Client: The target is a cyclophilin-like fold protein from Microbacteriaceae: MPDSNGTPITLTIDDQVITATLHDNPAANALAQQLPLTLTFDDFNSVEKIATLASPPSMDGMPTGADPEIGDIGLWAPGGNLVLYYGDVGYWNGIARLGTFDDVAAIKALSGPFTVTITTQ

The starting design is a 68-residue minibinder: SLSIKELSNKFLMALRHLAQNPDFIEPIVEWVKTLSKERQEYVLKLAEKYANQPKVAKFLERLKKIVQ

Predicted structure:
Amino acid sequence: MPDSNGTPITLTIDDQVITATLHDNPAANALAQQLPLTLTFDDFNSVEKIATLASPPSMDGMPTGADPEIGDIGLWAPGGNLVLYYGDVGYWNGIARLGTFDDVAAIKALSGPFTVTITTQ
Amino acid sequence: SLSIKELSNKFLMALRHLAQNPDFIEPIVEWVKTLSKERQEYVLKLAEKYANQPKVAKFLERLKKIVQ
């Protein structure tokens, strides 16, 4: 179940709307304060969709790393990236878990780069 | 040439790619050989910080031989 203390958000891709939730933690809260955002995602390793943030949250107040789950929204701190995980990645220092998104299959099915507008609900 | 921040991310993303694609060891090794000695030592130290990643142990052994 998503964190009930989180911030409901929407991922909009063309006409497709995917609901999601940001966790209540320092990095996720910093991201939430920047919304709305429009970002271009592309595939990495057939396990995640990744975009570059202009002002990435810091890892302050976060664990050193995480083992993200399928359906997680994450931060990849070394690249300043927002990530939608759809495959098994394993534990890495520099990953922060920021939230979860619904309809993983829809994200996994996207080919090539795609643009997401991220808004609070 | 890459900044240190760019080098760090590029190298770490290569390690993440290797973790999913074990055949990627040799292309990463060849790329590391093109770096200056100082940058080879830098990426070795960076890789050691991730030595607890189970799928990179063989690559770390190869990287150490390059940086000798």
């Amino acid at each position: 179940m998503p964190d009930s203390n989180g911030t409901p958000i929407t991922l909009t891709i063309d006409d497709q709307v995917i609901t999601a939730t940001l966790h209540d933690n320092p990095a996720a809260n910093a991201l939430a304060q920047q919304l709305p955002l429009t970002l271009t995602f592309d595939d990495f390793n057939s396990v995640e969709k990744i975009a570059t943030l202009a002002s990435p949250p810091s890892m302050d107040g976060m664990p050193t790393g995480a083992d993200p789950e399928i359906g997680d929204i994450g931060l990849w701190a070394p690249g300043g990236n927002l990530v939608l995980y759809y495959g098994d990645v394993g534990y890495w220092n520099g990953i922060a878990r920021l939230g979860t998104f619904d309809d993983v299959a829809a994200i996994k099915a996207l080919s090539g780069p795609f643009t997401v507008t991220i808004t609070t609900q | 040439s890459l900044s240190i921040k760019e080098l760090s991310n590029k190298f770490l993303m290569a390690l993440r790619h290797l973790a999913q694609n074990p055949d990627f060891i040799e292309p990463i090794v060849e790329w590391v050989k093109t770096l200056s000695k100082e940058r080879q030592e830098y990426v070795l130290k960076l890789a050691e910080k991730y030595a607890n990643q189970p799928k990179v142990a063989k690559f770390l052994e190869r990287l150490k031989k390059i940086v000798q």

Where do they meet?

Consultant: The binder's first helix lies across the target's Phe44, Trp76 and Trp92, with Pro78, Gly79, Asn45 and Glu48 nearby. Its third helix and the following loop reach the target's Tyr91 to Asn93. All structures and binding effects here are predictions and may be mistaken.

Client: What does H17S do? The binder's His17 packs against the target's Asn45 and hydrogen-bonds to it.

Consultant: The modelled interaction gets much stronger, and this variant becomes the baseline. Ser17 keeps a hydrogen bond to Asn45, while the binder's Arg16 and Asn21 lose theirs and its Gln20 gains contact with the target's Val47. A smaller side chain may let the helix settle better.

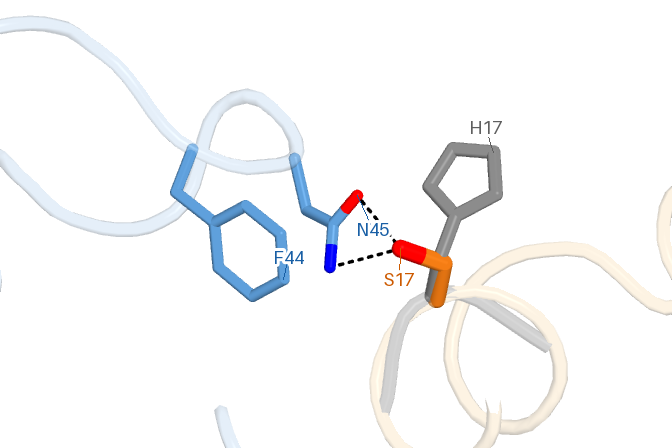
H17S beside the target's Phe44 and Asn45, with the old side chain gray, the new one orange and target residues blue. In every panel, a dashed line is a polar contact in that particular model; some don't hold up in repeat predictions, and the text doesn't count them.

Client: And K49E with Y50D? Lys49's backbone hydrogen-bonds to the target's Asn93, and Tyr50 now rests on Pro78 and Asn93.

Consultant: This variant is more likely to bind, by the model, so both mutations carry forward. Glu49 keeps the backbone bond. Asp50 packs on the target's Trp92 and hydrogen-bonds to Asn93's side chain and backbone. A short polar residue may suit this loop, though either mutation could be responsible.

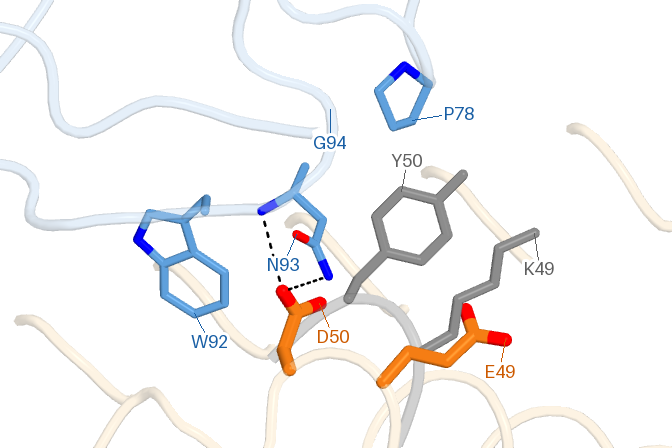
Y50D and K49E near the target's Pro78, Trp92, Asn93 and Gly94.

Client: What about R16T? Arg16 lies against the target's Phe44, Trp76 and Trp92 and forms a salt bridge with Glu48.

Consultant: The modelled interaction gets much weaker, with no reliable pose. Arginine can lay its long, flat-tipped side chain against aromatic rings while pairing with an acid. Threonine is neutral and probably too short for either job.

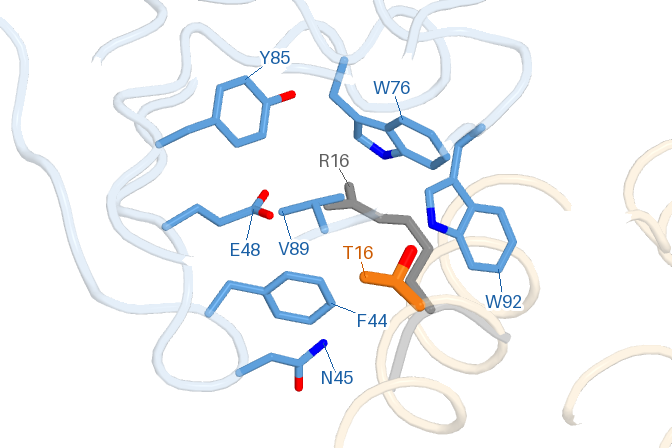
R16T overlaid on the earlier pose, with target residues including Phe44, Glu48, Trp76 and Trp92.

Client: Suppose we make D50K, replacing the aspartate that contacts the target's Trp92 and Asn93.

Consultant: By the model, binding becomes far less likely. Lys50 still touches Trp92 and bonds to Asn93's backbone, but the bond to its side chain disappears. That loss, the added length or the reversed charge could be the cause.

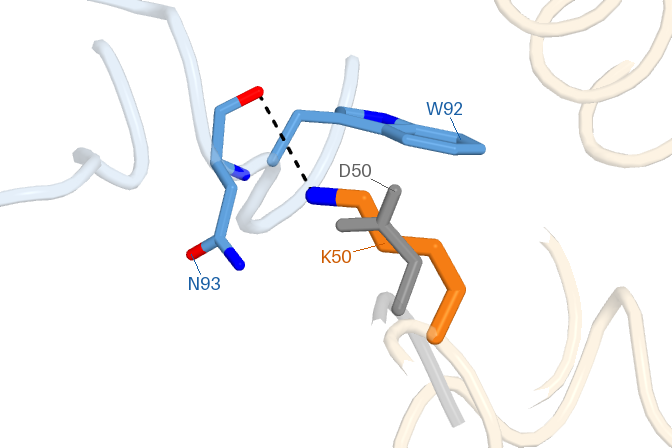
D50K beside the target's Trp92 and Asn93.

Client: How about E41K with D50Y? Glu41 has no lasting target contact, and Asp50 has those same Trp92 and Asn93 contacts.

Consultant: The modelled interaction gets weaker. Tyr50 packs on both target residues without hydrogen bonding, and Lys41 stays out of contact. This fits a preference for aspartate at 50, although the charge reversal at 41 may contribute.

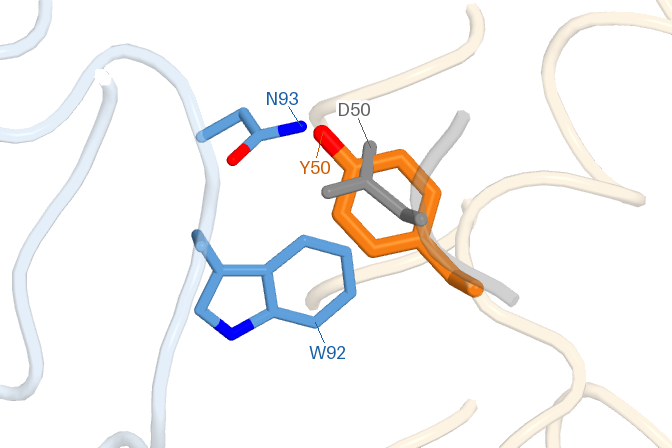
D50Y with the target's Trp92 and Asn93.

Client: Take L12I, M13L, Q20F and D50N together. On the target, Leu12 touches Trp76 and Pro78, Met13 touches Phe44 and Trp76, and Asp50 meets Trp92 and Asn93. Gln20 packs on Asn45 and Val47 and hydrogen-bonds to Asp88's backbone.

Consultant: That combination is much less likely to bind, by the model. Leu13 keeps methionine's partners, but Ile12 loses Pro78, Phe20 loses the Asp88 bond and Asn50 loses Asn93. The binder's Arg16 also leaves the target's Phe44, and its Ala19 leaves Trp92. The losses may add up, and no single mutation can be blamed.

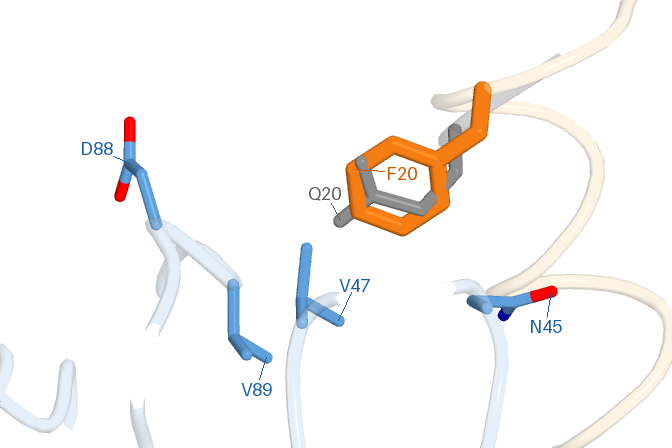
Q20F near the target's Asn45, Val47, Asp88 and Val89.

Client: What happens with N9L and A19E? Asn9 hydrogen-bonds to the target's Trp76 and Gly79's backbone, and packs on Pro78 and Gly79. Ala19 touches Trp92.

Consultant: Here the modelled interaction gets much weaker. Leu9 packs on asparagine's partners but cannot make its side-chain hydrogen bonds, and Glu19 has no stable contact. The binder's Arg16 regains a backbone bond to the target's Asn45, while its Gln20 loses the bond to Asp88 and its Asp50 one to Asn93. Lost polar anchoring is a plausible reason.

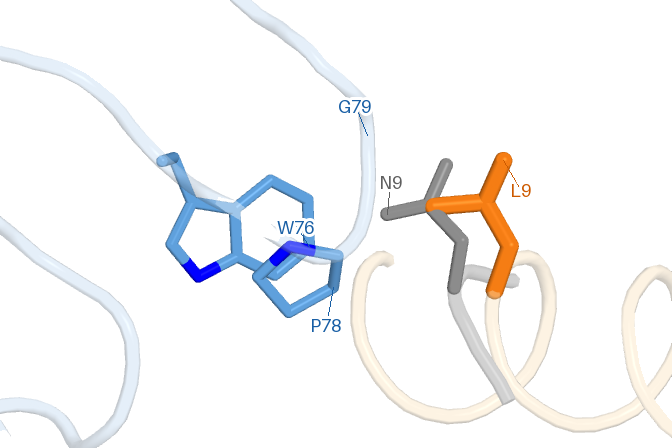
N9L against the target's Trp76, Pro78 and Gly79.

Client: And N9D with A19L, again replacing Asn9 at the target's Trp76, Pro78 and Gly79, and Ala19 at Trp92?

Consultant: The model makes this pair far less likely to bind and finds no convincing placement. Aspartate has asparagine's shape but cannot donate a hydrogen bond to a backbone carbonyl, and leucine might crowd Trp92. Either could explain it.

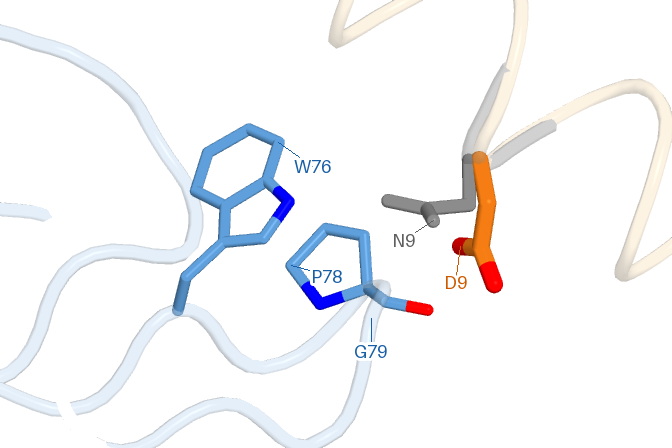
N9D overlaid on the earlier pose, by the target's Trp76, Pro78 and Gly79.

Client: What of L15I with Q20F? Leu15 packs on the target's Trp92, while Gln20 meets Asn45, Val47 and Asp88's backbone.

Consultant: The modelled interaction gets weaker. Ile15 and Phe20 keep the same packing partners, but phenylalanine cannot hydrogen-bond to Asp88. That may be the cost, though isoleucine's different shape could matter too.

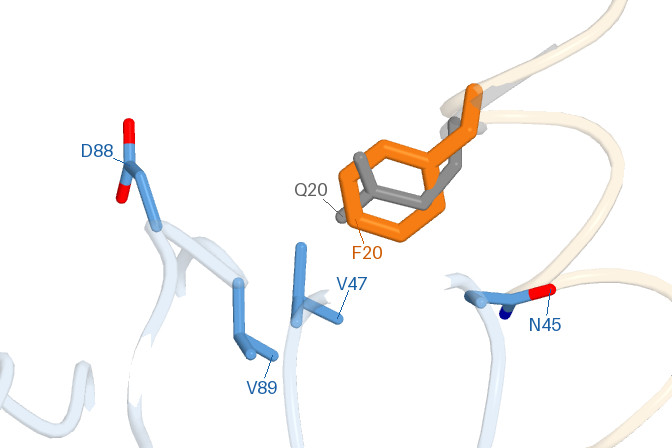
Q20F with the target's Asn45, Val47, Asp88 and Val89.

Client: What does L12I do alone, where Leu12 sits on the target's Trp76 and Pro78?

Consultant: It leaves the design much less likely to bind, by the model. Ile12 keeps Trp76 but trades Pro78 for Trp92. The binder's Asn9 stops packing on the target's Gly79, and its Asp50 loses a bond to Asn93. Branching closer to the backbone probably disturbs the fit. This mutation might also account for much of the decline when it came with M13L, Q20F and D50N.

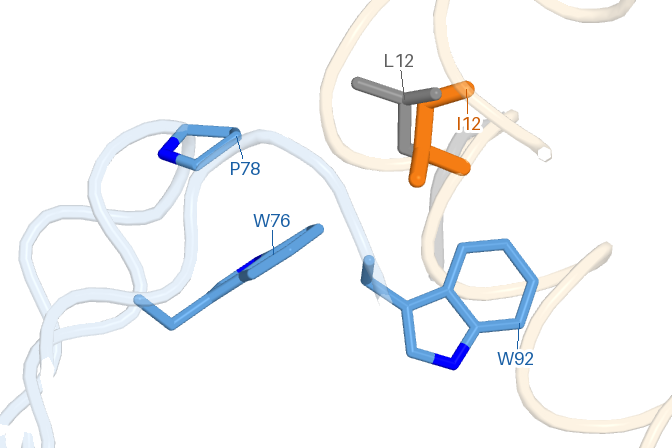
L12I among the target's Trp76, Pro78 and Trp92.

Client: Consider L44I, Q53K, K55E and F59L. Gln53 packs on the target's Trp92 and hydrogen-bonds to Tyr91's backbone. The binder's Leu44, Lys55 and Phe59 have no persistent target contact.

Consultant: The modelled interaction gets stronger, making this the new baseline. Lys53 keeps glutamine's contacts, the other mutated residues stay off the target, and the binder's Asp50 loses its hydrogen bonding to Asn93. The contacts don't explain the gain. They do suggest that Asp50's value involves more than those bonds.

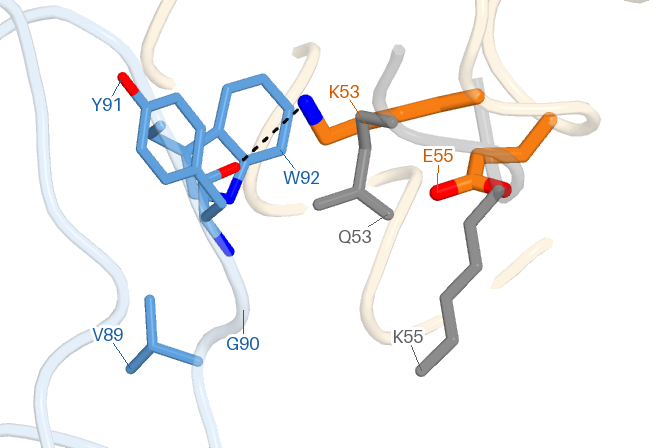
Q53K and K55E near the target's Val89, Gly90, Tyr91 and Trp92.

Client: What about R16Y, Q20M, D50M and K53L? On the target, Arg16 holds the aromatic cluster and Glu48, Gln20 meets Asn45, Val47 and Asp88, Asp50 touches Trp92, and Lys53 contacts Tyr91 and Trp92.

Consultant: Binding is far less likely, by the model, and no dependable pose emerges. Tyrosine cannot form the salt bridge, and the other replacements are nonpolar. Losing Arg16 may be enough, given R16T, but the effects cannot be separated.

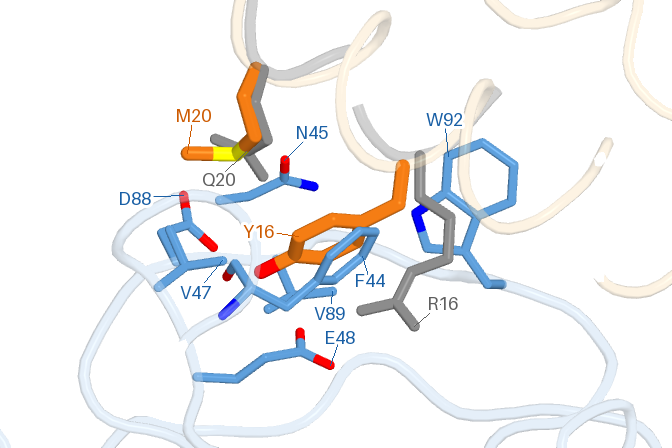
R16Y and Q20M overlaid on the earlier pose, with target residues including Phe44, Asn45, Glu48, Asp88 and Trp92.

Client: How does N9S fare, shortening the asparagine that contacts the target's Trp76, Pro78 and Gly79?

Consultant: With serine, the modelled interaction gets weaker. Ser9 hydrogen-bonds to Pro78's backbone but gives up asparagine's bonds and packing. It seems too short to span Trp76 and Gly79, so polarity alone is apparently not enough.

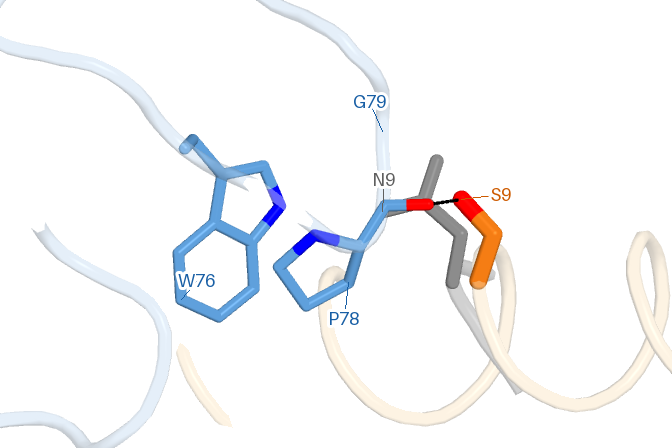
N9S beside the target's Trp76, Pro78 and Gly79.

Client: And L15F, where Leu15 rests on the target's Trp92?

Consultant: The variant is much less likely to bind, by the model, with no trustworthy pose. Aromatic rings can stack well, but this larger, rigid side chain may not fit beside Trp92 or may upset the binder's own packing.

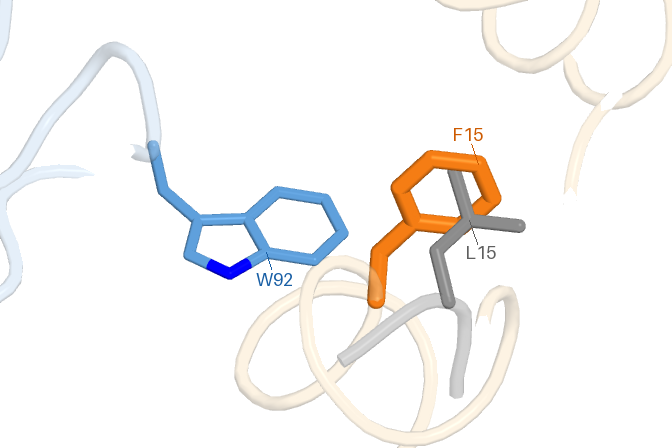
L15F overlaid on the earlier pose, next to the target's Trp92.

Client: What follows from M13N with R16E? Both original residues pack on the target's Phe44 and Trp76, and Arg16 also reaches Trp92 and Glu48.

Consultant: The modelled interaction becomes much weaker, and the binder's placement is uncertain. Glu16 would bring a negative charge toward the target's Glu48, while Asn13 would offer the rings less nonpolar surface. Both may contribute.

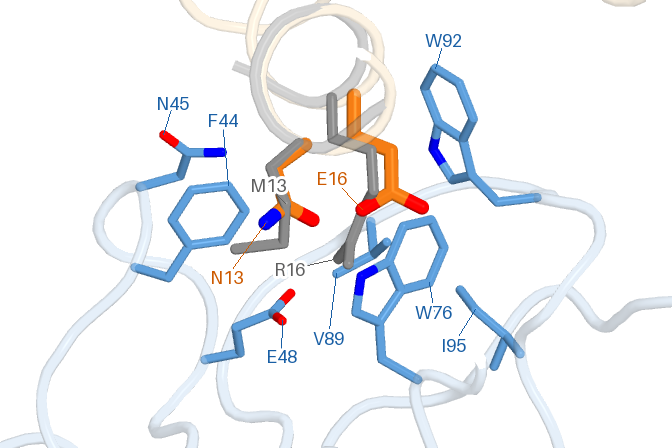
R16E and M13N overlaid on the earlier pose, with target residues including Phe44, Glu48, Trp76 and Trp92.

Client: And R16I, S17R, Q20E and K53L? On the target, Arg16 contacts the aromatic cluster and Glu48, Ser17 bonds to Asn45, Gln20 meets Asn45, Val47 and Asp88, and Lys53 meets Tyr91 and Trp92.

Consultant: By the model, this is far less likely to bind, and it has no credible pose. Isoleucine cannot pair with Glu48, and an arginine at 17 apparently does not compensate, though the other mutations cloud that inference.

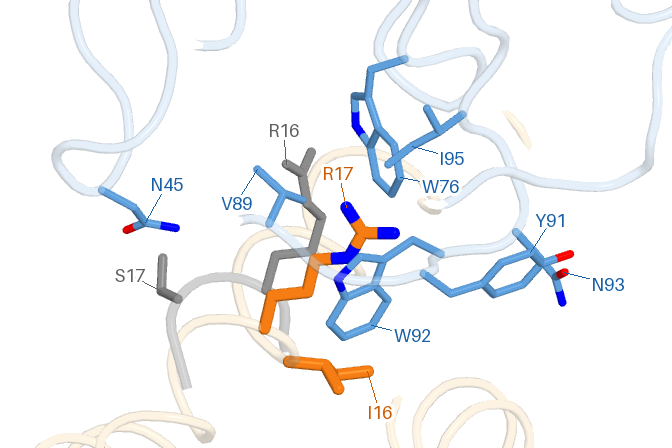
R16I and S17R overlaid on the earlier pose, with target residues including Asn45, Trp76 and Trp92.

Client: Which design comes out best overall?

Consultant: The one carrying H17S, L44I, K49E, Y50D, Q53K, K55E and F59L. Its predicted interface is confident, and it is far more likely to bind than the start, by the model: SLSIKELSNKFLMALRSLAQNPDFIEPIVEWVKTLSKERQEYVIKLAEEDANKPEVAKLLERLKKIVQ

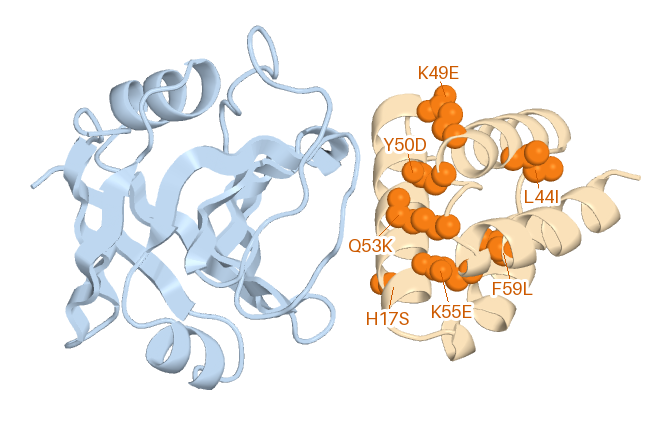
The final complex, with the target pale blue, the binder pale orange and side chains that differ from the start as orange spheres.

Client: So what does this target want from a binder?

Consultant: The predictions favor a helix with arginine at 16, lying against the target's Phe44, Trp76 and Trp92 and pairing with Glu48. Every variant replacing it loses a reliable pose. They favor leucine at 12 on Trp76 and Pro78, leucine at 15 on Trp92, and asparagine at 9 bridging Trp76 and Gly79. Small, polar serine suits 17, beside Asn45, and aspartate does best among the residues tried at 50, beside Trp92.

The binder's Met13 on the aromatic rings, Ala19 on Trp92, Gln20 at Asp88's backbone and Lys53 at Tyr91's backbone complete the interface, though none is varied alone. The predictions argue against isoleucine at 12, phenylalanine at 15, serine at 9 and lysine at 50 and, more tentatively, against trading hydrogen-bonding side chains for nonpolar ones.